# Mutating a helical minibinder against a response regulatory domain

The target was a response regulatory domain-containing protein from Actinomycetota.

Target sequence: MTTAAKPIIIVYSDDSSVRSAIVAALGKRVAADMPEHQIQEFATGPALRAFVDRKSASGALRADLFILDGEAVPEGGMGIARQLKDEVFNCPPVLLITGRREDAWLAAWSRAEASVIHPIDPFTLANTVADLLRTQTTASIR

Starting binder sequence: NKKLLEIIKFLIQIVFQIYHLIKRLEKEGADEEIIDELYKIIKRVADIVERLEREIEEEEEEEQ

Structure prediction before any mutation:
């Protein structure tokens, strides 16, 4: 009885080692009681933005969570988070990965639902992702 | 008020562009006083954005 689609997790960073660390931390399931997910990786802000714009225009945006590297270059995840939250109707949760704790106010200003600090702790990341996905399932009832 | 919203969007981009400059300067070992001043600039720009957003909300309420 698995009629629900797999969660789609969008991962953005220009740094392939960061993206690989995220993928490894999430594994096949973020928790024993969670379904297997699908990951879509983006290395540039323009590519991510084009994907979101195309899918939003068609009403077919299939993303359940954004994980954005706040220290990505040349376009950091915090600015992208703010754009997503301002422009996408019913935007899925956004998780930021930030550099230091004094950046927390800026992460909050971006309107992301959660943040974790570099370097990525796999346990913390997986637990945070699971919590966000559980909240998204409830919010998507419309 | 499309023109004001475009200005707000531009200022938001400036905030995050300066943030990324800060991160590059930190990696290059720049003087911490310079880093601190740049963080103050970001905060001031963010405050301006919030002020402009409130002005839009107030104008919309007055037009009802």

## The site

The 64-residue binder laid two helices across a hydrophobic patch formed by the target's M78, W105, L106 and W109. Around it lay the charged R82, R100 and D103, and a loop running from G70 to G76. Below, every residue numbered 70 or higher belongs to the target.

Nothing was measured: all structures and effects on binding were computed predictions. Each candidate was made from the best design so far, the incumbent, and compared with it.

## Q to R at position 13

This candidate was predicted to bind about as well as the incumbent, which stayed. Neither Q13 nor R13, on the first helix, made lasting contact with the target, so the added charge apparently had no partner.

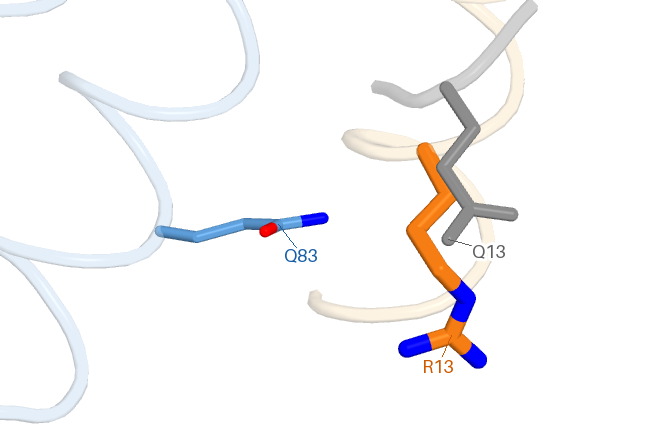
Q to R at position 13, with the old side chain gray, the new one orange and target Q83 blue. These views use one predicted model apiece and draw its polar contacts as dashes; the description keeps to bonds found in a majority of the models.

## Q to S at position 13

The modelled interface was about as stable as before, and the mutation was dropped. Serine also found no steady partner. Elsewhere, binder E53 gained a salt bridge to target R111, without evident benefit.

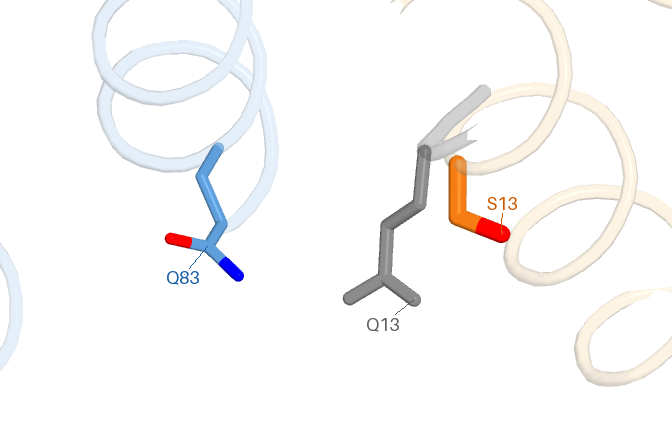
Q to S at position 13, with target Q83.

## V to R at position 49

Predicted binding went down, and valine stayed. V49, on the second helix, had rested against target W109, whereas the arginine candidate could not be placed reliably. A long, charged side chain was probably a poor substitute for a compact hydrophobic one here.

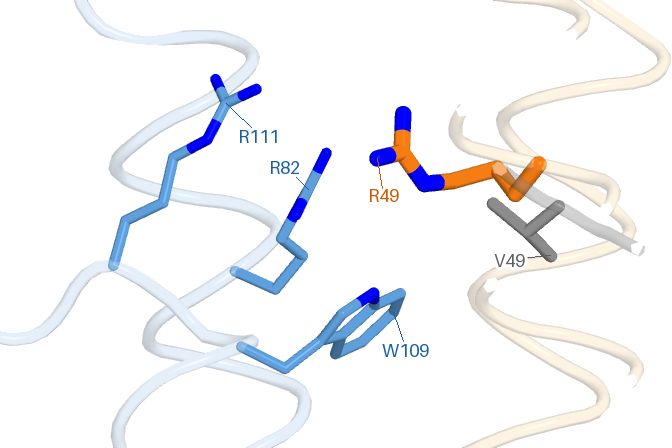
V to R at position 49, with target R82, W109 and R111.

## A to V at position 46

This candidate was predicted to be the stronger binder and became the incumbent. Both A46 and V46, on the second helix, lay against target W105 and W109. With the partners unchanged, the likely gain was that valine's extra methyl groups filled the space beside the rings more completely.

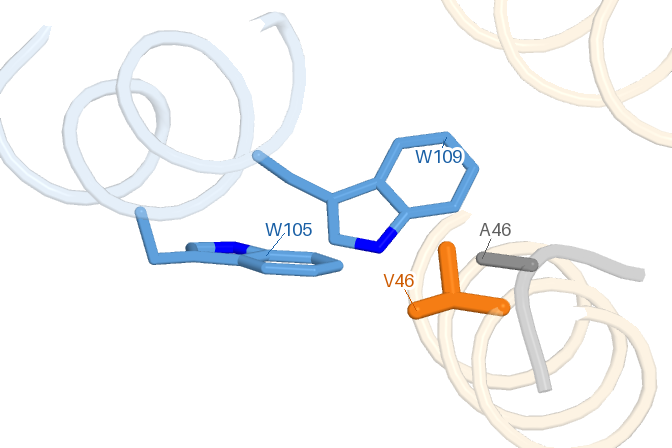
A to V at position 46, with target W105 and W109.

## Y to F at position 19

The computed interface was about as stable as the incumbent's, and tyrosine was retained. On the first helix, F19 preserved the packing against target M78, D103 and L106 but lost the hydrogen bond to D103. The ring therefore seemed to matter more than its hydroxyl.

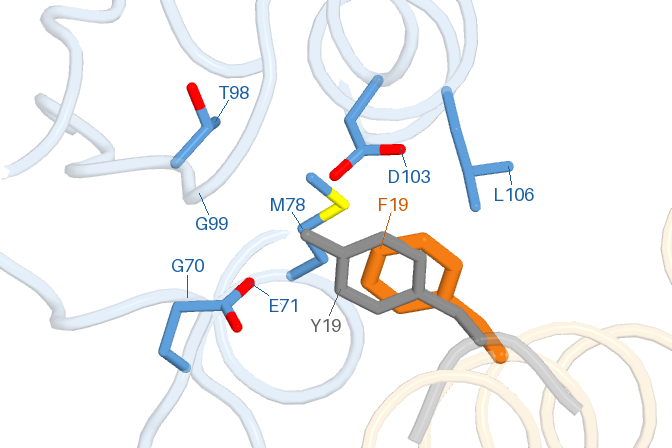
Y to F at position 19, with target residues including M78, D103 and L106.

## E to D at position 26

Expected binding stayed put, as did the incumbent. The shorter D26 still formed the salt bridge from the first helix to target R100, suggesting that either acid could reach this flexible partner.

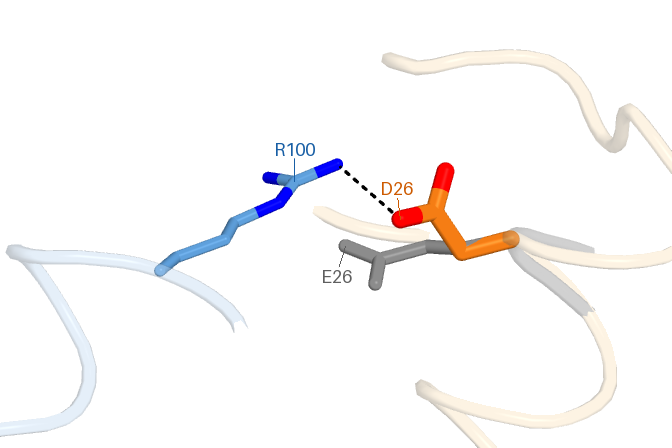
E to D at position 26, with target R100.

## H to E at position 20

The candidate was modelled as the stronger binder, so E20 joined V46 in the incumbent. H20, on the first helix, had touched target V73 and P74 and hydrogen-bonded to the backbone of A72 and P74. E20 bonded to the backbone of G76 instead.

Binder K23 also shifted, giving up its salt bridge to D103 and its closeness to the like-charged R100 while gaining a bond to the G70 backbone. A carboxylate is a good acceptor for backbone amides, but the benefit may also have come from this wider rearrangement.

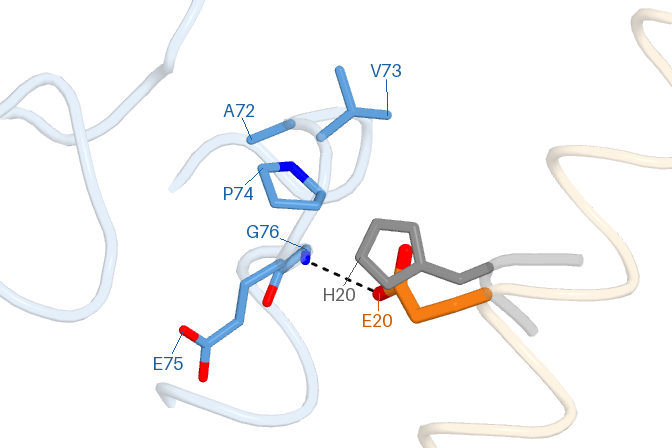
H to E at position 20, with the target loop from A72 to G76.

## Y to F at position 19, alongside E20

Predicted interface stability was again about the same, and Y19 stayed. The ring held its contacts with target M78, D103 and L106, the hydrogen bond to D103 disappeared, and binder K23 gained a bond to the A72 backbone. The hydroxyl looked dispensable in both backgrounds.

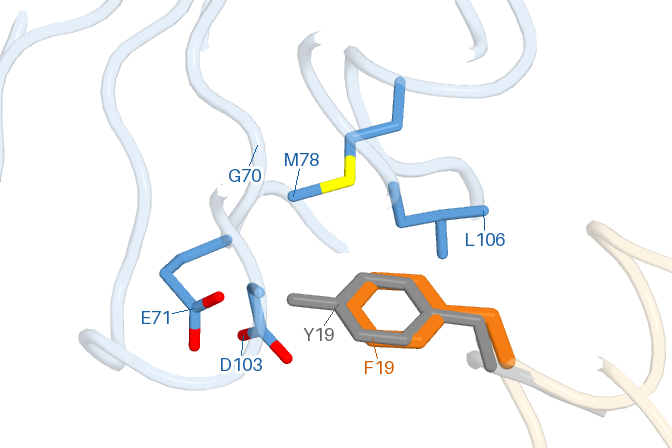
Y to F at position 19, with target G70, E71, M78, D103 and L106.

## F to Q at position 16

Predicted binding fell sharply, and the mutation was discarded. From the first helix, F16 had nestled among target M78, G79, R82, L106 and W109. With glutamine, no trustworthy bound arrangement emerged. A polar amide presumably could not replace a broad aromatic ring at the centre of the patch.

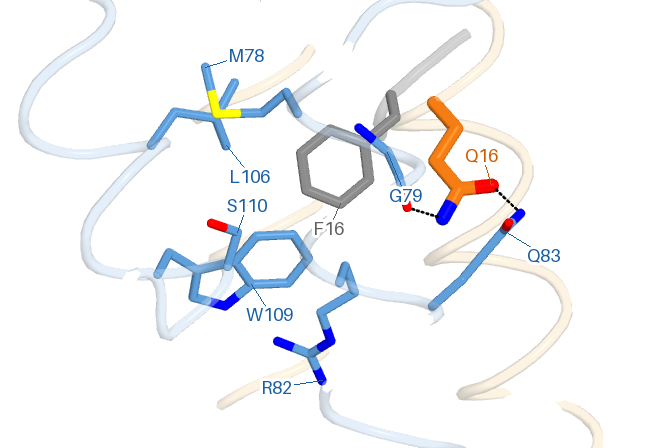
F to Q at position 16, with target residues including M78, R82, L106 and W109.

## V to P at position 49

This candidate was computed to be the weaker binder, and V49 remained. Valine had packed against target W109, which proline only grazed. Proline also lacks the amide hydrogen that supports a helix. Together with the arginine result, this suggested a need for hydrophobic contact from an intact helix.

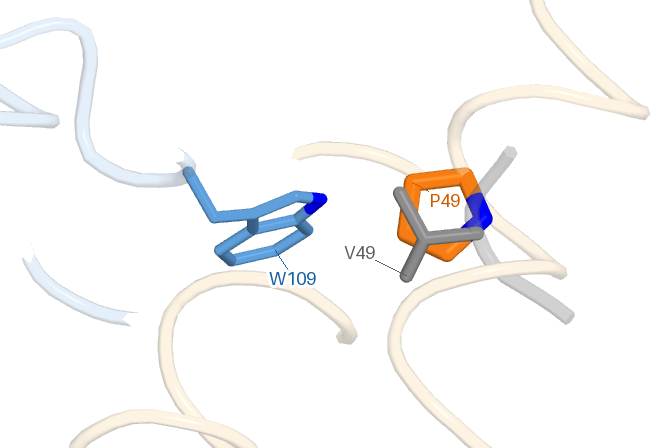
V to P at position 49, with target W109.

## E to W at position 53

The interface was predicted to be far less stable, so the incumbent stood. E53, on the second helix, had formed a salt bridge with target R82, and the tryptophan candidate had no dependable placement. Lost charge pairing, added bulk or both could have been responsible.

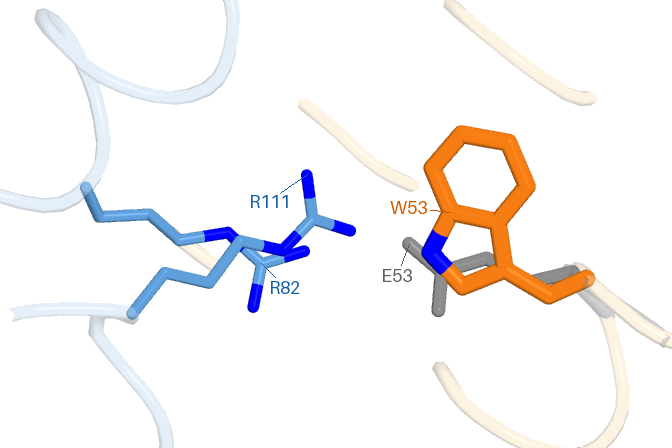
E to W at position 53, overlaid on the earlier design's pose, with target R82 and R111.

## E to K at position 20 and E to R at position 50

Modelled binding dropped steeply, and neither mutation was kept. K20 bonded to the backbone of target P74 in place of G76. On the second helix, E50 had hydrogen-bonded to W109, which R50 merely brushed. Binder K23 left G70 and returned to D103.

Both mutations turned hydrogen-bond acceptors into donors and added positive charge at a site bordered by arginines. That plausibly hurt, although their separate effects remained unknown.

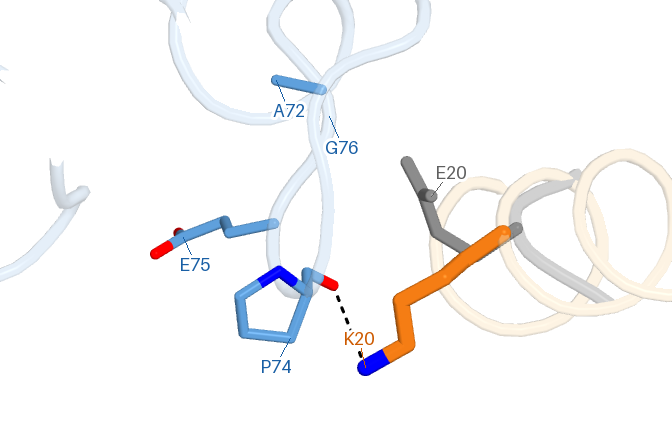
E to K at position 20, with target A72, P74, E75 and G76.

## Y to L at position 19 and Y to F at position 39

The candidate was expected to bind more weakly than the incumbent and was set aside. L19 still touched target M78 and L106 but no longer engaged D103. Y39, on the second helix, had leaned on R100 and hydrogen-bonded to R100 and D103, whereas F39 held no steady contact. Target L106 also lost binder F16 as a neighbour and gained I42.

Removing the Y19 hydroxyl alone had been tolerated, so the cost may have come from losing that ring, losing the Y39 hydroxyl, or withdrawing both tyrosines from D103 at once.

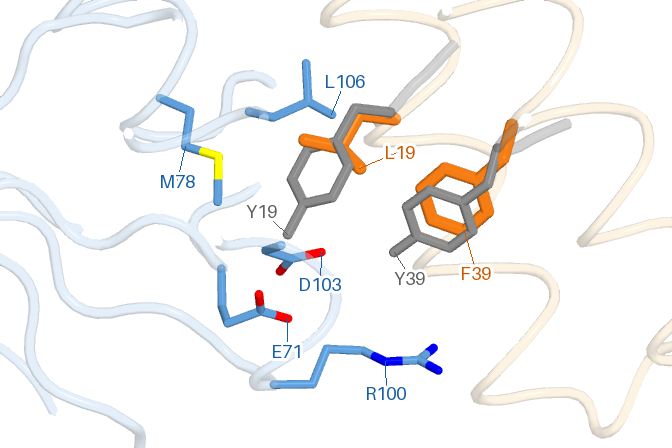
Y to L at position 19 and Y to F at position 39, with target E71, M78, R100, D103 and L106.

## K to R at position 27 and E to D at position 50

The modelled interface became more stable, and both mutations entered the incumbent. On the first helix, R27 only skimmed target V73, as K27 had. D50 preserved the hydrogen bond to W109, and binder E20 gained packing against E75. These small contact changes did not clearly explain the improvement, and neither mutation could be credited alone.

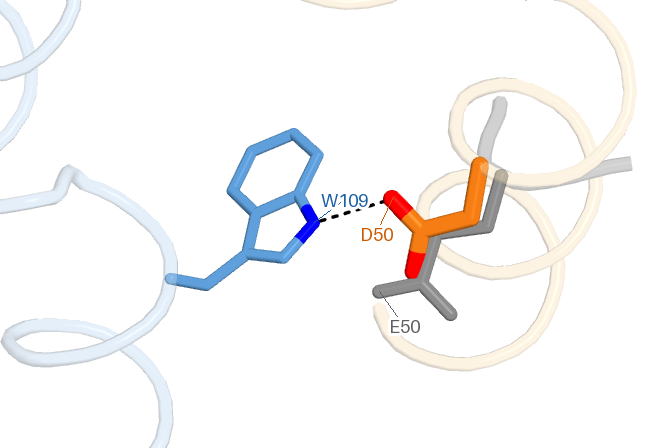
E to D at position 50, with target W109.

## E to H at position 20

Predicted binding went down with this reversion, so E20 stayed. Glutamate had lain against target E75 and bonded to the G76 backbone, while histidine made only glancing contact with V73. Binder K23 swapped G70 for D103, and binder E26 and Y39 stopped packing against R100. Position 20 again appeared to influence how other side chains were seated.

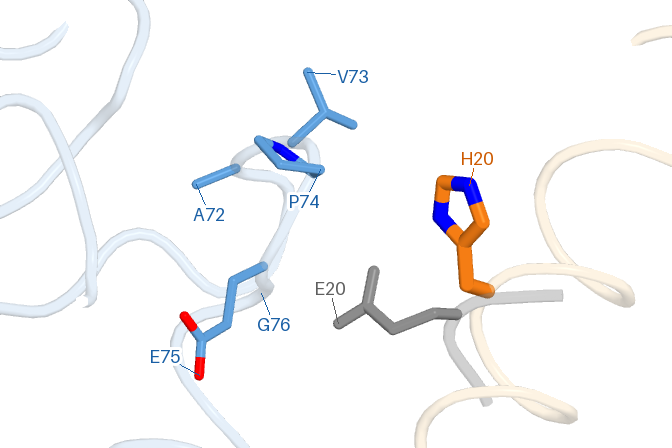
E to H at position 20, with target residues A72 to G76.

## E to P at position 32

This candidate was predicted to be about as good a binder as the incumbent and was not adopted. Neither residue had a lasting target contact. Position 32 lay near the start of the second helix, where proline is usually easier to accommodate than in the middle.

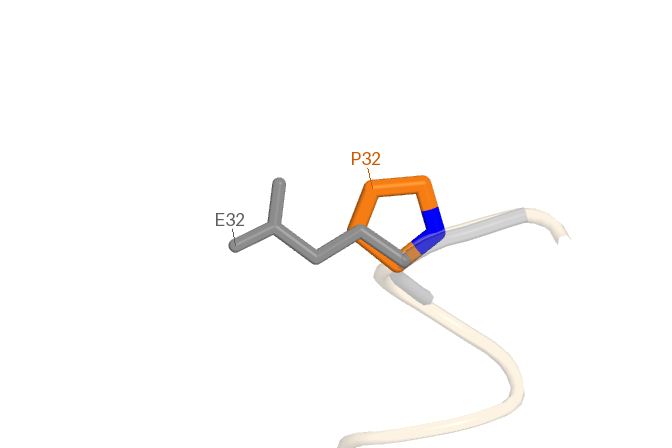
E to P at position 32, with no target residue near enough to draw.

## The resulting design

The best design carried H to E at position 20, K to R at position 27, A to V at position 46 and E to D at position 50. It was predicted to bind far better than the starting design, with a confidently modelled interface.

Final sequence: NKKLLEIIKFLIQIVFQIYELIKRLEREGADEEIIDELYKIIKRVVDIVDRLEREIEEEEEEEQ

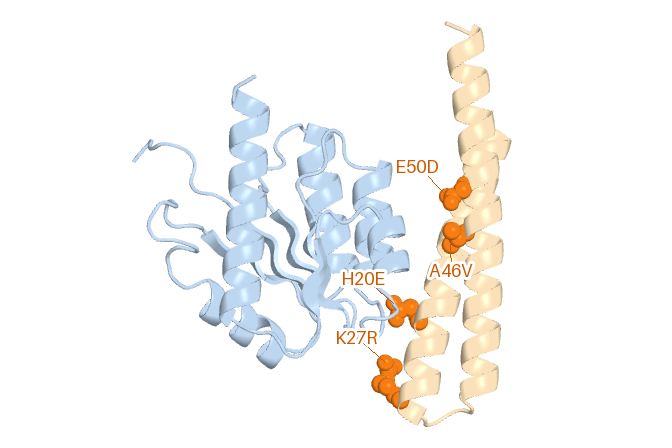
The whole final complex, with the target pale blue, the binder pale orange and side chains that differ from the start as orange spheres.

## What this target wants from a binder

The predictions favored a hydrophobic centre: phenylalanine at binder position 16, an aromatic ring at 19, and valines at 46 and 49 against the target's tryptophans. Binder I12, V15, I42 and K43 added packing, and K9 paired with target E87, although none of these was varied.

Around that centre, they favored glutamate at 20 for the target loop, either acid at 26 for R100, and glutamate at 53 for R82. The best design also used tyrosine at 39 for R100 and D103, and aspartate at 50 for W109 alongside R27, but those positions were changed only in pairs. Mutations at 13 and 32 made little difference.

The predictions argued against glutamine at 16, histidine at 20, arginine or proline at 49, and tryptophan at 53. They also disfavored making both 20 and 50 basic, and combining leucine at 19 with phenylalanine at 39.